Designing a minibinder against a Clostridium DUF177 protein

The target is a DUF177 domain-containing protein from Clostridium, or possibly one domain of it: MKLNVSDLLSEEVVTKDINVTVEEKGFYDGSEYIKLLEPLKFSGTLSKEGDILLLEGRINTLLELTCSRCLGKFSYAVNVAITEKFTNNNKENKDDEAIFIDSNIIDITEIIENNIILILPIKRLCSENCKGLCQQCGTNLNNSKCQCKSDDIDPRLAKLKDMFFTD

The starting design is a 68-residue minibinder: NKRGRQLEMLQVIKVLSKIVVDLRMAGMSKKDAEGLVDEIGSYMTKNNRRLFRLNVRYDMEVAEAAAQ

Predicted complex (target, then binder):
């Protein structure tokens, strides 16, 4: 979803309420697809102060992520405040946090997605105490018990045991 | 495409920010960490450099709060 900010740049208005709901199914974060369980919502304001457009508000959504340890799917709630600054004045760089724009269009969907991507932990775990996968069969140990029959000995060592200890 | 490359850069920024913060928490001086951020940022466009700098500041604040 793209916002036209010509009215703010021309100072016909000095502030606007921004309430956006993006109904996409998911998005790529640059490495994997993130599924949305709820639409991306942003509620806040866009205002002009001098040469700066200021976007302030809160992102709300529910993501489906894949656990790095057990590969199980889990839901992850996002409720985060963001502040973004934009300027069309490249020469007077008084604010190192302002992003230069060369048009009167701001892509609010990309801003929301970018903030989510940056905020998400690099290691995504379903819980701090995730049990992970069985190293033998790959069973997700958080949901069920492993059905592996050899509880006591690594199968590679079982052959060695047979060679030396079958008297 | 343009969005795909932008997303790749966001992932790079995320990893580089964590590396800088981890080095700072492991004992790298504030001056050396700022120099590292400037050096890495010099290979980026102006907007990506600003985003990188902002993300390092955010991650540093989180890490410092967690250490208290």

The target's site combines a hydrophobic stretch (Ile117, Leu118, Ile119, Ile122) with acidic residues on a helix (Glu110, Glu113), a strand (Glu84) and a loop (Asp96, Glu97). Binder helix 1 meets the target's helix and its Tyr28 to Gly30 segment, while binder helix 3 faces the acidic loop. All structures and binding effects here are computed, and none is measured. Replacements are always in the binder, and each mutant is made from the running best, initially the starting design.

Leu10Met + Leu51Lys + Arg57Trp replaces two leucines resting on target Leu118 and an arginine paired with target Glu97. Predicted binding places it far below the running best. No reliable pose emerges. A charge beside Leu118 may be costly, but its effect cannot be separated from the others.

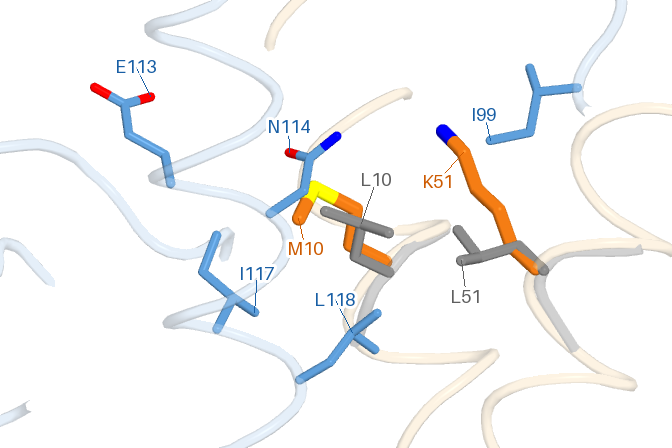
Leu10Met + Leu51Lys is laid onto the earlier pose, with old side chains gray, new ones orange and target residues, including Asn114, Ile117 and Leu118, blue. Only one of the repeated predictions is pictured each time, with dashes for its possible hydrogen bonds; a bond that most other predictions lack is treated as absent in the text.

Lys14Leu + Asn47Arg changes two residues that hydrogen-bond to the target backbone, Lys14 at Ile117 and Leu120, and Asn47 at Phe100. Following these replacements, the binder is expected to bind far less tightly, and its placement is uncertain. Leucine's inability to make the lysine's hydrogen bonds may contribute.

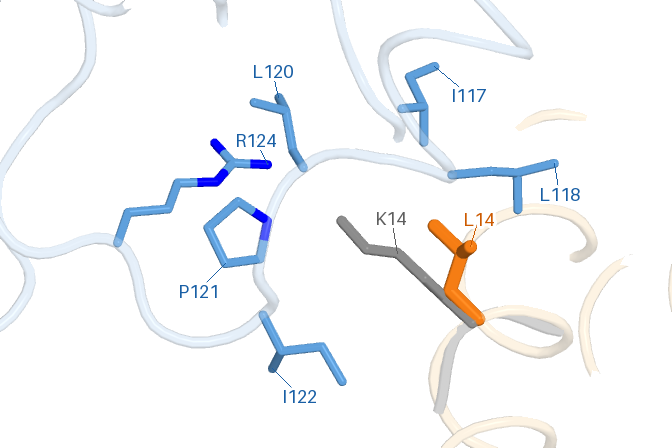
Lys14Leu is laid onto the earlier pose beside target Ile117, Leu118 and Leu120.

Lys14Ile + Asn47Val + Leu54Asn alters the same pair, plus a leucine lying against target Glu97. There is reason to expect much weaker binding. No dependable complex is found, perhaps because neither isoleucine nor valine has a side chain that can hydrogen-bond.

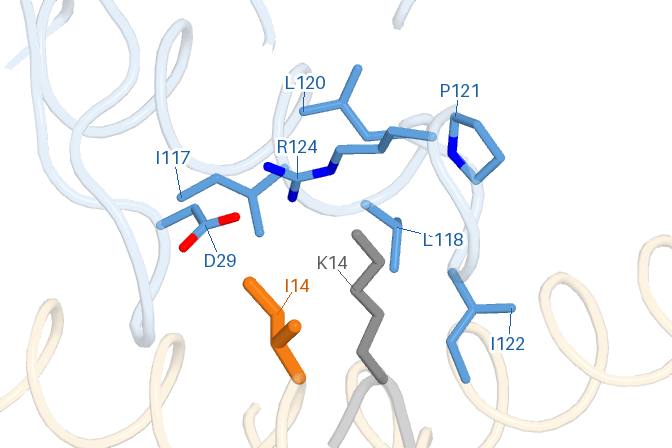
Lys14Ile is shown with target Asp29, Ile117 and Leu120.

Leu7Ile + Lys14Gly reshapes a leucine touching target Tyr28, Asp29 and Gly30 and removes the backbone-binding lysine. It is a large predicted loss for binding, with no settled pose. Glycine offers no side chain and may also loosen helix 1.

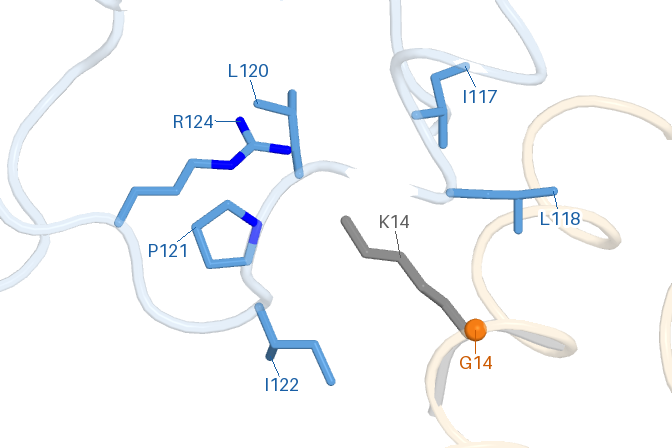
Lys14Gly is laid onto the earlier pose near target Ile117, Leu120 and Ile122.

Arg3Lys + Asn55Glu replaces an arginine that bonds with target Glu110, Glu113 and Asn114, and an asparagine against target Leu118. Its predicted affinity is lower than that of the running best. The binder sits differently, with Lys3 meeting target Thr83, Glu84, Asn115 and Leu118, and Glu55 grazing target Ile122. Lysine may not reproduce arginine's branched network, and glutamate may suit the hydrophobic stretch poorly.

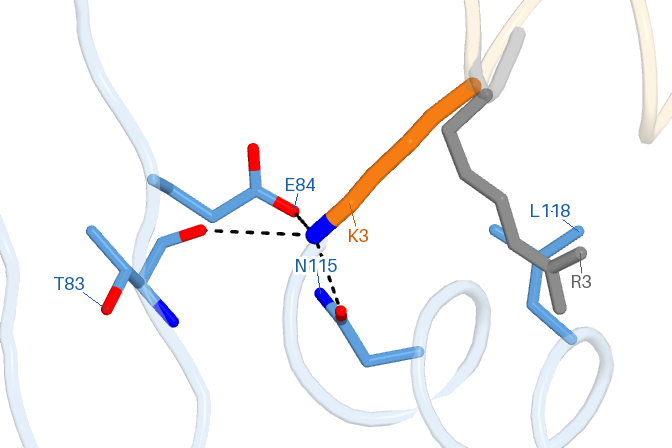
Arg3Lys is shown with target Thr83, Glu84, Asn115 and Leu118, the old binder laid onto the new pose.

Leu10Asn + Arg50Met + Arg53Tyr changes a leucine nestled against target Asn114, Ile117 and Leu118, and two arginines touching target Asp96. The prediction puts it far below the running best. It has no convincing pose, plausibly because it gives up both hydrophobic contact and charge attraction.

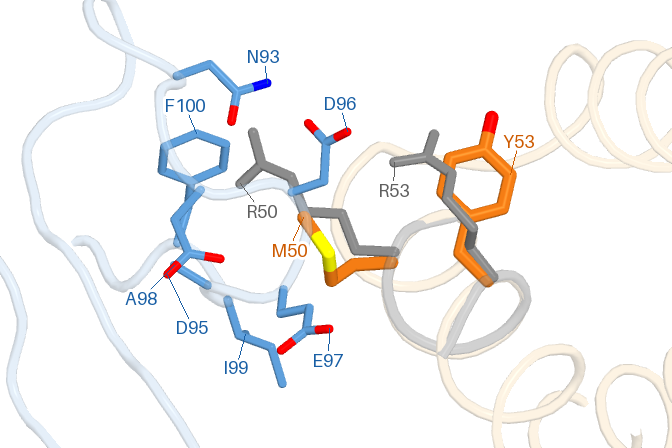
Arg50Met + Arg53Tyr is laid onto the earlier pose by target Asp96, Glu97 and Ala98.

Gln6Met + Lys14Asn + Arg53Tyr replaces a glutamine skimming target Glu110 and Asn114, the backbone-binding lysine, and the salt-bridge partner of target Asp96. With these replacements, the binder is predicted to hold far less tightly, and it cannot be placed reliably. Asparagine donates hydrogen bonds but may lack lysine's reach.

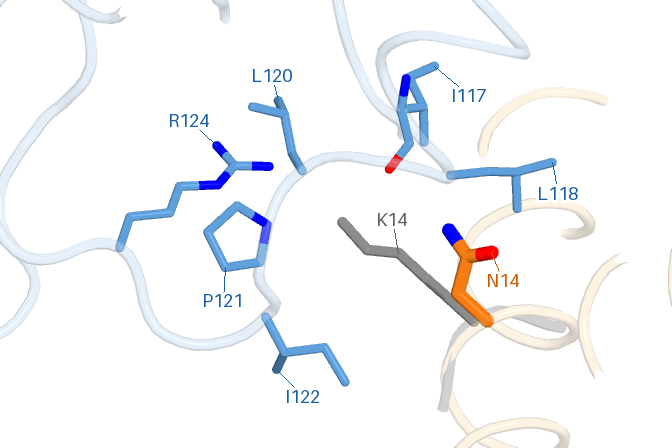
Lys14Asn is laid onto the earlier pose beside target Ile117, Leu118 and Leu120.

Leu7Gln + Lys14Tyr + Lys18Arg alters helix 1 where it meets target Tyr28, Ile117 and Ile122, respectively. Much weaker binding is to be expected. No clear pose results, and one possible cause is that a rigid ring cannot substitute for the flexible, charged Lys14.

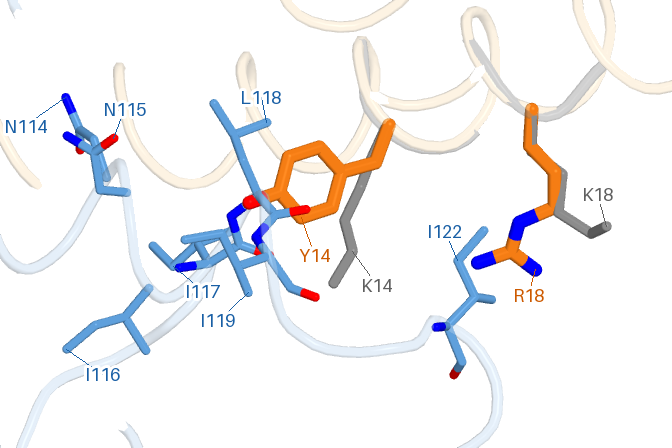
Lys14Tyr + Lys18Arg is laid onto the earlier pose near target Ile117, Leu118 and Ile122.

Lys18Met + Leu54Lys replaces a lysine against target Ile122 and a leucine against target Glu97. It is a predicted gain for binding, and both replacements are carried forward. Met18 keeps the Ile122 contact, while Lys54 forms a salt bridge with target Glu84 and a hydrogen bond to the Thr83 backbone. Binder Asn47 loses its contact with target Ile99 and its bond to Phe100, and binder Arg53 its salt bridge. A positive charge among the target's acids probably outweighs these losses, although Lys54 is not tested alone.

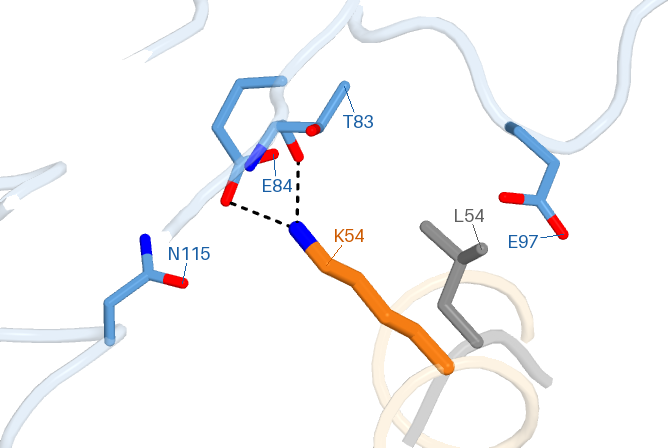
Leu54Lys is shown with target Thr83, Glu84, Glu97 and Asn115.

Met9Phe + Lys46Arg changes a methionine without lasting target contact and a lysine that only brushes target Asn93 and Asp96. Its computed affinity is higher, and it becomes the running best. Arg46 hydrogen-bonds to the backbone of target Ala98, Phe9 stays off the interface, and binder Leu7 leaves target Asp29. Arginine's longer reach may explain the gain, though Phe9 could act within the binder.

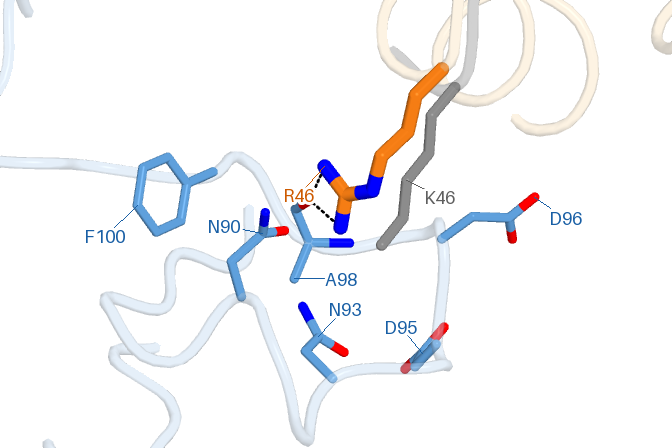
Lys46Arg is shown with target Asn93, Asp96 and Ala98.

Glu8Tyr + Asn55Gly replaces residues resting on target Gly30 and Leu118, respectively. Modelling places it about level with the running best, and it is not kept. Tyr8 makes no stable contact and Gly55 hardly reaches Leu118. Contacts gained elsewhere, including binder Lys54 with target Leu118 and binder Tyr58 with target Asn115, may compensate.

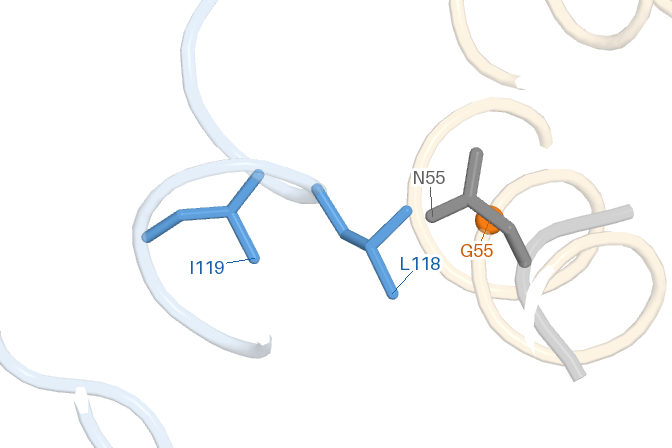
Asn55Gly is shown with target Leu118 and Ile119.

Arg3Ser + Lys14Phe + Asn55Phe replaces the partner of target Glu110 and Glu113, the backbone-binding lysine, and the asparagine on target Leu118. Following this change, the binder is expected to bind much less tightly. No trustworthy pose remains, possibly because helix 1 loses two polar anchors together.

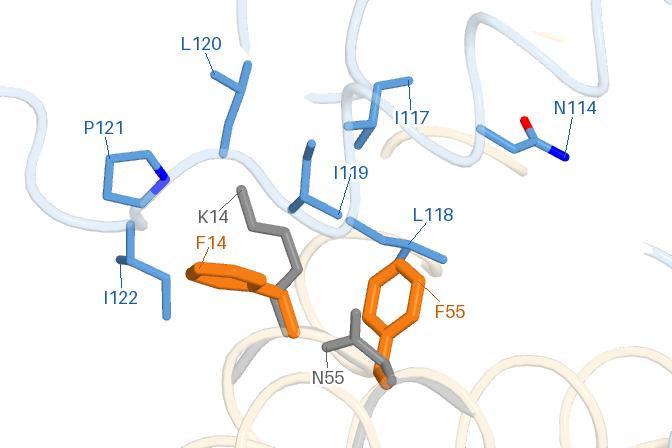
Lys14Phe + Asn55Phe is laid onto the earlier pose by target Ile117, Leu118 and Leu120.

Leu10Phe + Arg46Lys + Arg50Pro changes the leucine on target Ile117, the arginine bonded to target Ala98, and an arginine now spanning target Glu84 and the acidic loop. It is a large computed loss. Phe10 keeps the leucine's partners, but Lys46 loses the backbone bond and Pro50 the Glu84 salt bridge. Proline probably also strains helix 3.

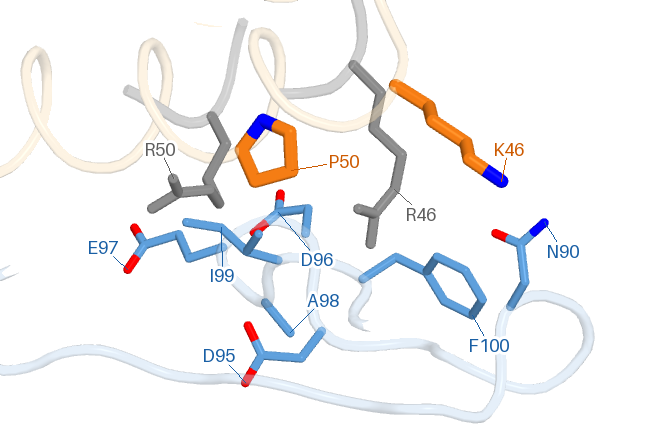
Arg46Lys + Arg50Pro is shown with target Asn90, Glu97, Ala98 and Phe100.

Leu10Gln + Lys14Met + Arg46Asn alters two residues against target Ile117 and Leu118, along with the partner of target Ala98. Its predicted affinity is far lower, and its pose is unresolved. Methionine resembles lysine in shape but lacks the amino group, which may be what position 14 needs.

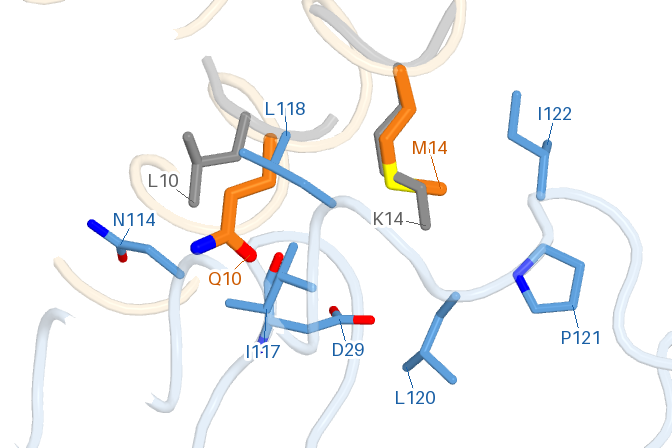
Leu10Gln + Lys14Met is laid onto the earlier pose near target Asn114, Ile117 and Leu120.

Ile13Leu + Arg53Phe + Arg57Gln replaces an isoleucine on target Leu118 and two arginines that, in the running best, pair with target Asp96 and Glu97. The prediction ranks it far below the running best. None of the new side chains holds a target contact, and reduced attraction to the acidic loop is a likely contributor.

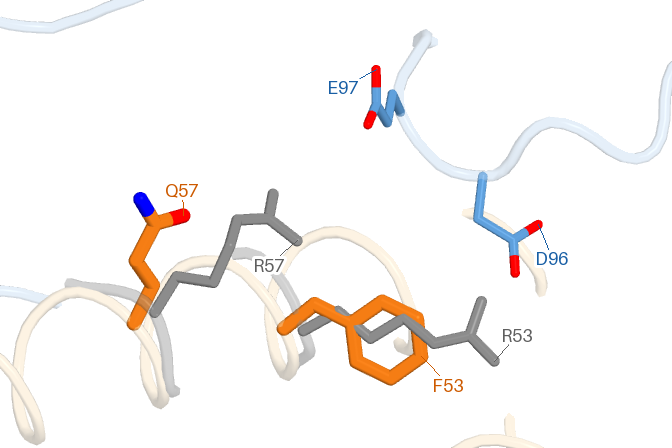
Arg53Phe + Arg57Gln is shown with target Asp96 and Glu97.

Glu8Asp + Arg57Asn shortens the residues that meet target Gly30 and Glu97. The resulting binder is predicted to bind less tightly. Asp8 only grazes Gly30, and Asn57 has no lasting contact. The missing salt bridge may matter, as in the preceding mutant.

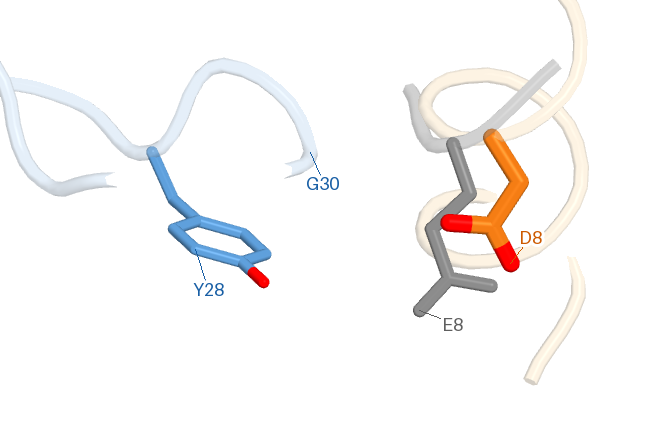
Glu8Asp is shown with target Tyr28 and Gly30.

Met18Lys + Asn55Ser + Asp59Asn restores the original lysine beside target Ile122, shrinks the residue on target Leu118, and neutralizes an aspartate without stable target contact. There is reason to expect stronger binding, and all three replacements are kept. Lys18 still meets Ile122, and Ser55 scarcely touches Leu118, while binder Lys54 gains contacts with target Leu118 and Asn115. A small residue at 55 may make room for Lys54, as Gly55 also suggests, though that mutant brings no predicted gain. Added positive charge may also suit this acidic target.

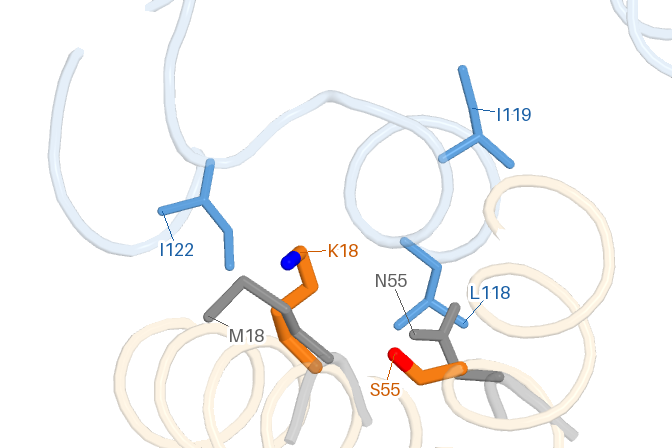
Met18Lys + Asn55Ser is shown with target Leu118, Ile119 and Ile122.

Gly4Glu + Gln11Thr + Arg57Lys changes a glycine just touching target Tyr28, a glutamine bonded to the backbone of target Asp29, and the partner of target Glu97. Its modelled affinity is lower than that of the running best. Glu4 leans on Tyr28, but Thr11 and Lys57 hold no contacts, and binder Leu10 leaves target Asn114. Both shortened side chains may fail to reach their former partners.

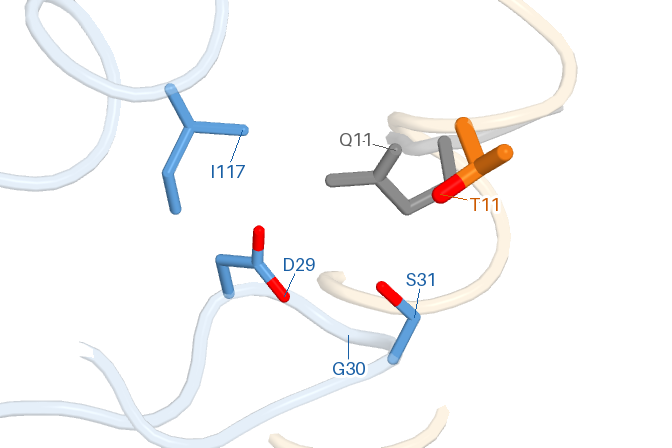
Gln11Thr is shown with target Asp29, Gly30 and Ser31.

The best design overall carries Met9Phe + Lys46Arg + Leu54Lys + Asn55Ser + Asp59Asn. Its interface is modelled with confidence, and it is predicted to bind far better than the starting design.

Its sequence is: NKRGRQLEFLQVIKVLSKIVVDLRMAGMSKKDAEGLVDEIGSYMTRNNRRLFRKSVRYNMEVAEAAAQ

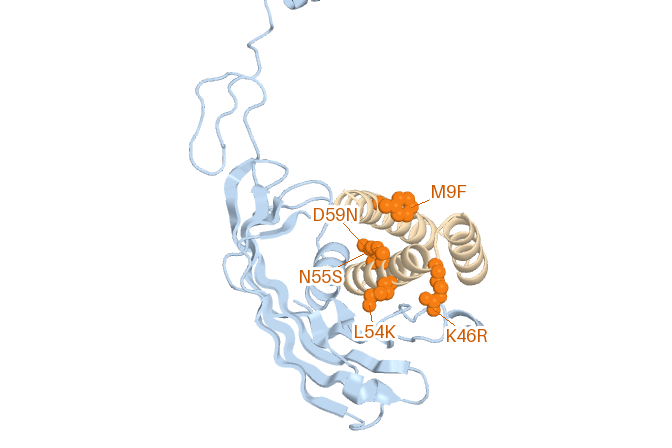
The final complex has the target in pale blue, the binder in pale orange and side chains that differ from the start as orange spheres.

The predictions favor a binder that surrounds the target's hydrophobic stretch with long, positively charged side chains. On helix 1, they favor Arg3 for target Glu110 and Glu113, Gln11 for the target's Asp29 backbone, and hydrophobic residues at 7 and 10 for target Tyr28 and Ile117. Binder Lys14 appears especially important, laying its carbon chain across the hydrophobic stretch and bonding its tip to the target backbone. Every mutant lacking it loses a reliable pose, although each also carries other replacements.

On helix 3, the predictions favor arginines at 46, 49 and 57 for the target's acidic loop, Arg50 and Lys54 for target Glu84, Tyr58 against target Ile119, and perhaps a small residue at 55. With the caution that no replacement is tested alone, they argue against replacing Lys14, making position 10 polar, putting proline in helix 3, or exchanging interface arginines for neutral residues or even for lysine.